The target is a putative PIN family toxin component of a toxin-antitoxin system from Persicitalea jodogahamensis.

Target sequence: MVIILDTNVLLSALFFKSGLSAAVLNYAILGNEPITSEWLLTEFHTKLNSPAFRKKNRNYHFDEETISRITDFTRHAFKLLTPDNPLPTLCRDPDDNNVLQLAEYGQAHYLITGDKDLLILKNFGSCQIVSPRSFAQLVGIIQ

Starting nanobody, numbered sequentially rather than by an antibody scheme: QVQLQESGGGLVQAGGSLRLSCAASGNTSGIYVMGWYRQAPGKEREFVAAINFLDITFYADSVKGRFTISRDNAKNTVYLQMNSLKPEDTAVYYCASGSRRYWGQGTQVTVSS

All structures and binding outcomes here come from computed models of the interface, and none is measured.

## Mutant 1

What is the expected effect of V33A/S99R on binding? It is expected to enhance binding, and this mutant becomes the parent for further substitutions.

In CDR1, the smaller A33 gives up target N26 but keeps I29 and L30. In CDR3, R99 retains serine's backbone hydrogen bond to target I29, adds one to N32 and reaches P34 and K79. That extra reach may help, though the two substitutions cannot be separated.

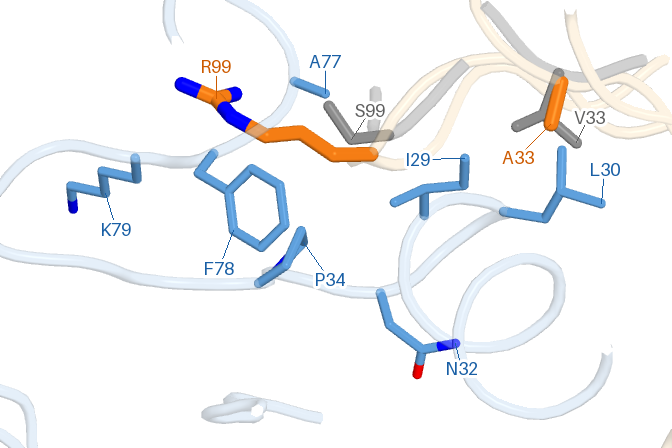
V33A/S99R near target I29, L30, P34 and K79, with old side chains gray, new ones orange and target residues blue. Throughout, dashed lines are the polar contacts of just the one model drawn; a bond that most other predictions lack is treated as absent in the text.

## Mutant 2

Does I56V/S97T make the nanobody bind better? No, predicted binding stays about the same, so the parent stays.

V56 in CDR2 still touches target K17 and hydrogen-bonds to N26 through its backbone. T97 in CDR3, like serine, only grazes target L30. These conservative substitutions leave both roles intact.

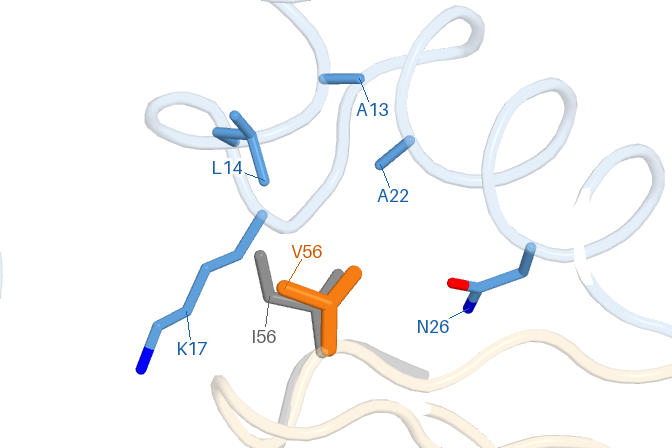
I56V near target K17 and N26.

## Mutant 3

Is Y32R/F58G/R100G predicted to bind more strongly? Yes, much more strongly, and it becomes the parent.

In CDR1, R32 turns tyrosine's hydrogen bond with target D72 into a salt bridge and adds a hydrogen bond to H76, while still lying against F73, H76 and A77. G58 in CDR2 gives up the ring's contacts with target L20, A23 and I141, and CDR3 position 100 hardly touches the target before or after. The charge pair is a plausible contributor, but is not tested alone.

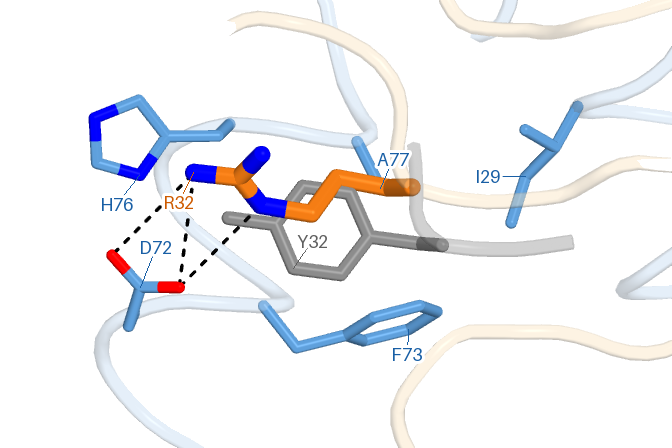
Y32R near target D72, F73 and H76.

## Mutant 4

How is R32M/L54Y expected to affect binding? It should diminish binding sharply, so the parent is kept.

Methionine preserves arginine's nonpolar contacts but loses the salt bridge to target D72 and the hydrogen bond to H76. In CDR2, the bulkier Y54 trades target F73 for L14. Either change could be responsible.

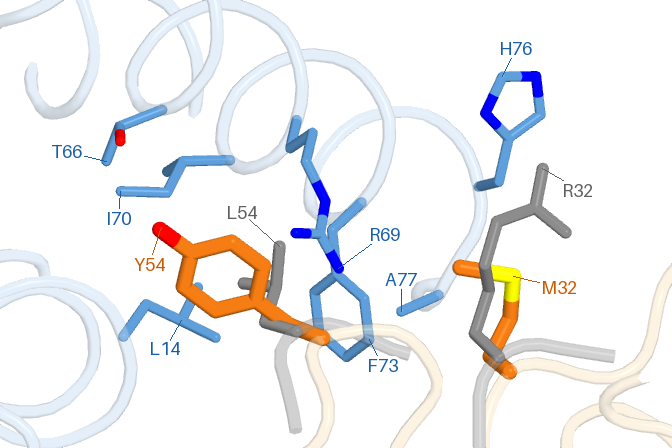
R32M/L54Y near target L14, R69, F73 and H76.

## Mutant 5

Does A33S/L54P improve binding? No, predicted binding is far worse, and the parent stands.

S33 touches target I29 as alanine does. L54 spans target R69, I70 and F73, whereas the compact proline reaches only F73. Binder A50 and N52 also lose their hydrogen bonds to target N26, suggesting that proline disturbs CDR2.

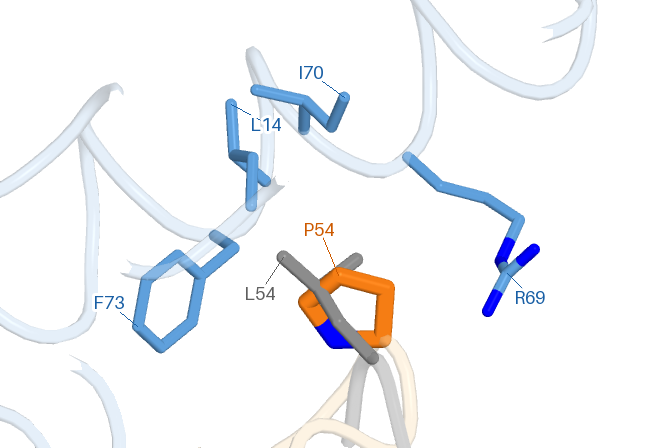
L54P near target R69, I70 and F73.

## Mutant 6

Is A50V/I51V/Y59R predicted to bind more strongly? No, it appears to bind more weakly and is dropped.

All three substitutions lie in CDR2. V50 gains target L30 but loses alanine's backbone hydrogen bond to N26, while positions 51 and 59 go from marginal contact to nothing steady. Framework residues Y37 and F47 lose target Y27 and I141, respectively, so valine may be shifting the fit.

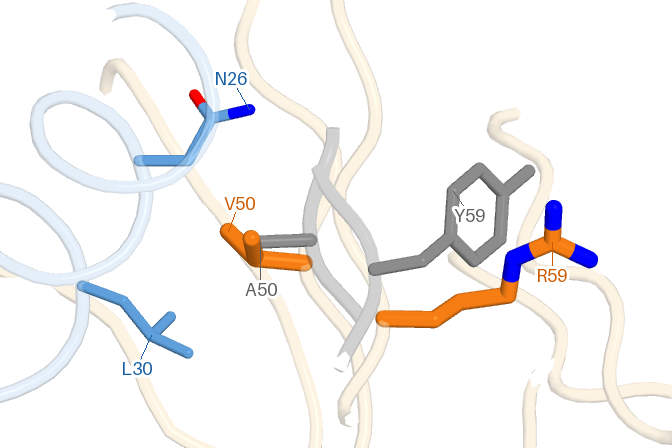
A50V/Y59R, shown with target N26 and L30.

## Mutant 7

What should R32Y/I56L/G98R do to binding? It is expected to diminish binding, so it is set aside.

Restoring tyrosine removes the salt bridge to target D72 and the hydrogen bond to H76, a likely cost. L56 also loses isoleucine's contacts with target L14 and A22, and R98 in CDR3 merely brushes L30.

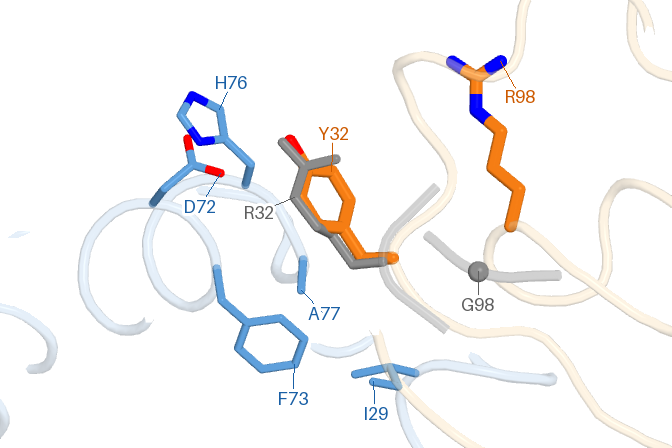
R32Y/G98R near target I29, D72 and H76.

## Mutant 8

Does A50V/S97T make binding stronger? No, the model has it binding far worse, and the parent remains.

V50 again gains target L30 and loses the backbone bond to N26, and both binder Y37 and F47 lose target Y27. Since S97T appeared harmless in mutant 2, the branched valine is the likelier cause, perhaps by crowding this helix.

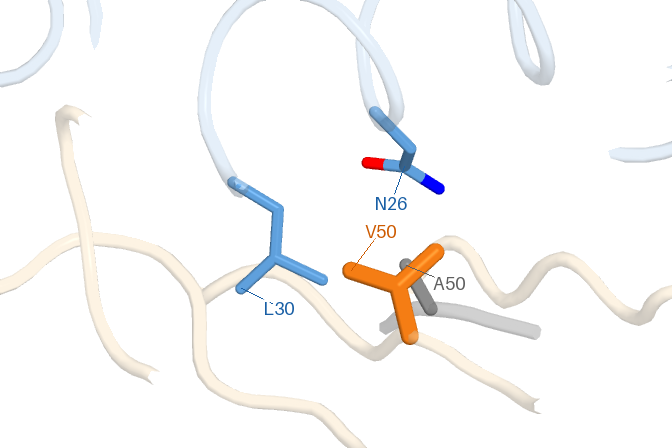
A50V near target N26 and L30.

## Mutant 9

Is G58F/A96D predicted to bind more tightly? No, it appears much weaker and is not kept.

F58 regains target A23 and I141, but binder F47 loses I141 and Y27, so the ring may displace a neighbor. In CDR3, D96 puts a charge where alanine meets the nonpolar target L30, which is usually costly.

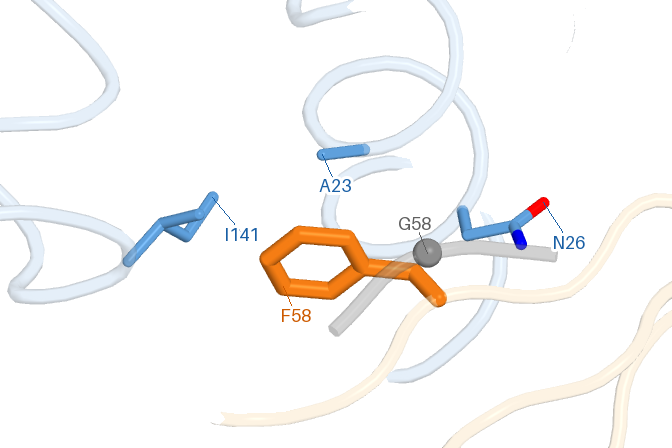
G58F near target A23 and I141.

## Mutant 10

What effect is A50S/G58H expected to have? It should weaken binding greatly, leaving the parent in place.

S50 hydrogen-bonds to target N26 but loses alanine's close fit against it. H58 meets target A23, while binder Y37 and F47 both lose target Y27. Larger residues at these CDR2 positions may hold the framework away from the target.

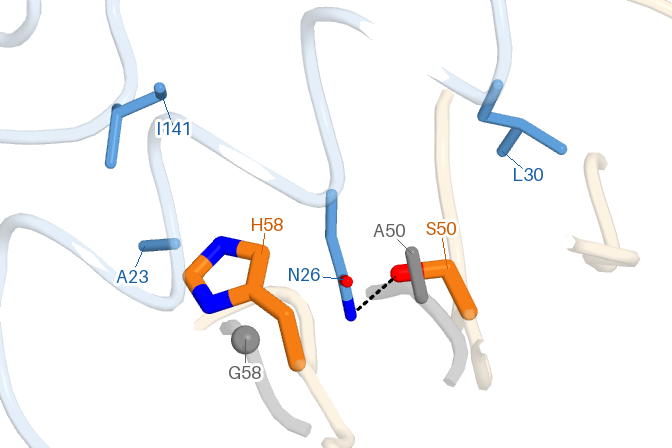
A50S/G58H near target A23 and N26.

## Mutant 11

Does R32N/G58A give better binding? No, predicted binding falls steeply, and the parent is retained.

N32 hydrogen-bonds to the backbone of target H76 but, short and neutral, cannot replace the salt bridge to D72. A58 presses against target A23 and N26, which glycine only skims, and binder A50 loses its bond to N26. Both lost charge and added bulk could matter.

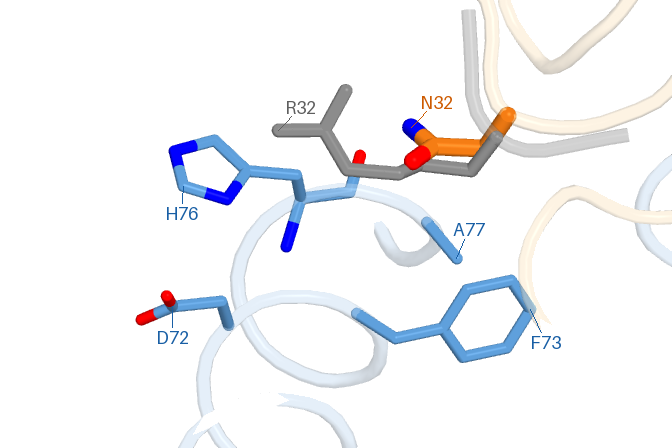
R32N near target D72 and H76.

## Mutant 12

Is R32H/G98M predicted to bind more strongly? No, it appears far weaker and is discarded.

H32 keeps target F73, H76 and A77 but bonds to neither D72 nor H76. M98, like glycine, scarcely meets target I29 and L30. Every replacement of R32 so far loses the salt bridge and fares worse, which suggests that nonpolar contact is not enough here.

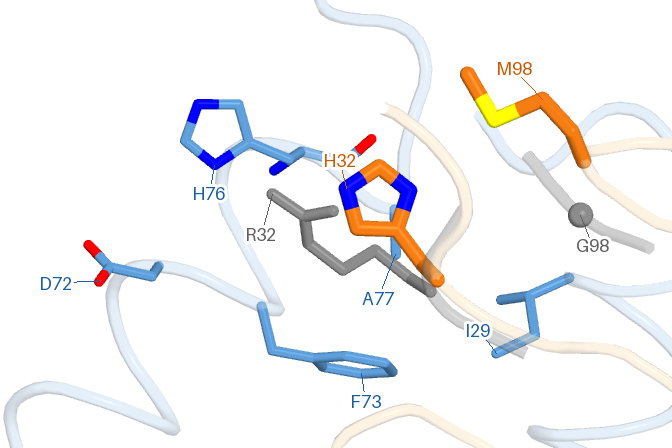
R32H/G98M near target I29, D72 and H76.

## Mutant 13

How should N52G/A96W/R99G affect binding? It is expected to diminish binding severely, so the parent stays.

The mutant cannot be placed reliably on the target, so its contacts are unknown. The glycines remove the side chains of N52, which meets target N26 and F73, and R99, which lies along A77, F78 and K79. Tryptophan may also be too large for alanine's place against target L30.

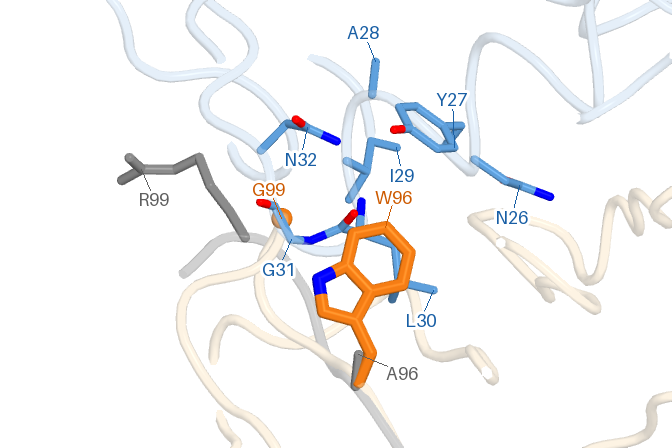
A96W/R99G laid onto the parent's pose, near target I29, L30 and G31.

## Mutant 14

Does N52T/Y59N strengthen binding? No, predicted binding is about level, and the parent is kept.

T52 retains target F73 but loses the hydrogen bond to N26, and position 59 stays peripheral. Binder A50 also loses its bond to N26, but new backbone bonds, from binder I51 to target N26 and binder L54 to target K17, may compensate. Binder Y37 loses target Y27 and F47 loses I141, so those losses need not be costly.

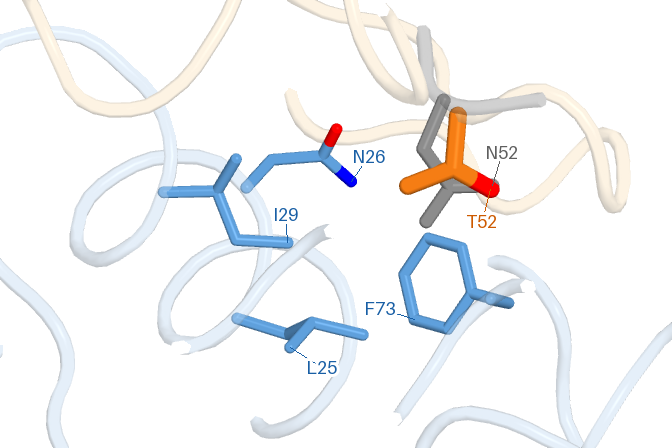
N52T near target N26 and F73.

## Mutant 15

Is F53T/T57P predicted to bind more strongly? Yes, it appears stronger and becomes the parent.

T53 keeps the backbone hydrogen bond to target R69, which needs no aromatic ring. P57 gives up threonine's hydrogen bond to target S18 and only grazes A22 and N26. The contacts do not explain the gain, though proline might stiffen CDR2 in a useful shape.

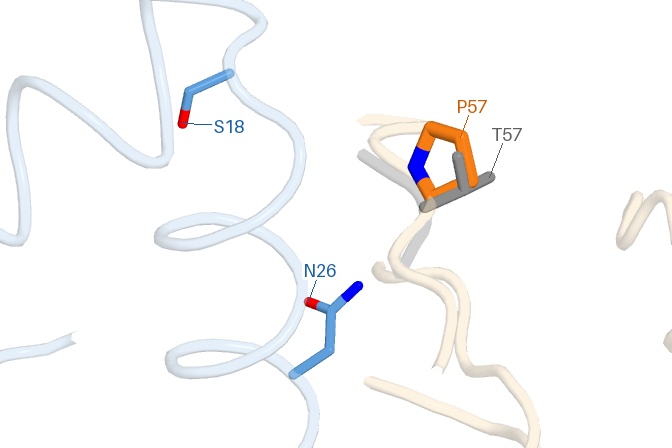
T57P near target S18 and N26.

## Mutant 16

What is the expected effect of G35T/L54I? It should diminish binding greatly, so the parent stands.

No reliable bound arrangement emerges. Threonine adds bulk where G35 in CDR1 just brushes target L30, and isoleucine branches closer to the backbone than the leucine that fits target R69, I70 and F73. Either could spoil the fit.

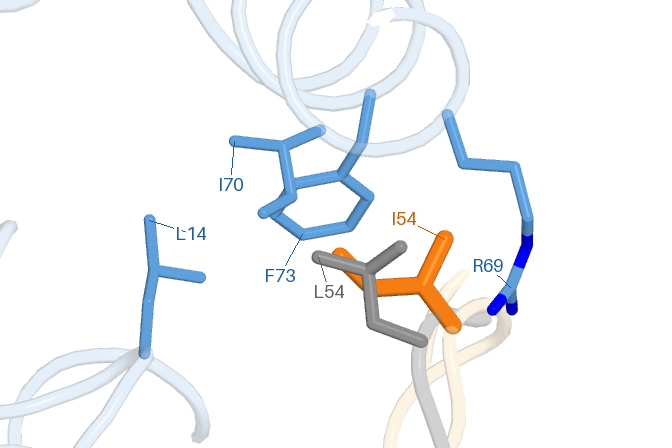
L54I near target R69, I70 and F73.

## What the predictions favor

The best design is mutant 15, which carries Y32R/V33A/F53T/T57P/F58G/S99R/R100G and is predicted to bind far better than the starting nanobody.

Final sequence: QVQLQESGGGLVQAGGSLRLSCAASGNTSGIRAMGWYRQAPGKEREFVAAINTLDIPGYADSVKGRFTISRDNAKNTVYLQMNSLKPEDTAVYYCASGRGRYWGQGTQVTVSS

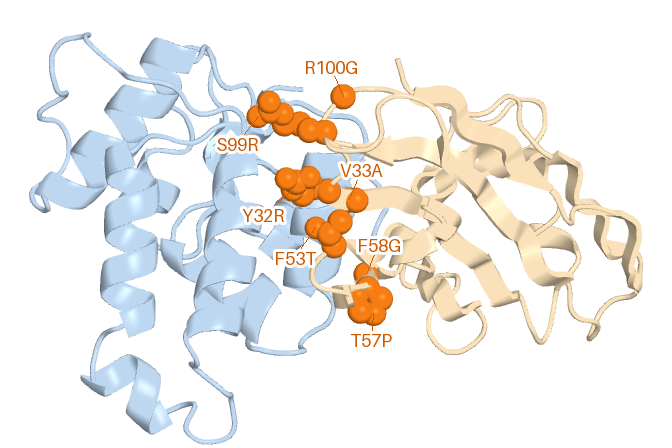
The whole final complex, with the target pale blue, the binder pale orange and side chains that differ from the start as orange spheres.

Every mutant combines substitutions, so preferences at single positions are inferences. Along the target helix bearing D72 and F73, the predictions favor arginine at binder position 32, pairing with D72, and leucine at 54, covering R69, I70 and F73. Binder R99 extends the contact across target A77 to K79.

Facing the target helix from A23 to L30, they favor small residues: alanine at binder positions 33, 50 and 96, and glycine at 35 and 58. The aromatic framework residues Y37 and F47 cover target Y27 and L30, while CDR2 supplies hydrogen bonds to N26. At the edges, binder D61 bonds to the backbone of target I141, and binder R101 pairs with target E33.

Conservative substitutions appear tolerated at binder positions 52, 56 and 97, and the best design has threonine at 53 and proline at 57. The predictions argue against removing the charge at 32, reshaping L54, or adding bulk or charge to the small residues facing target A23, N26 and L30.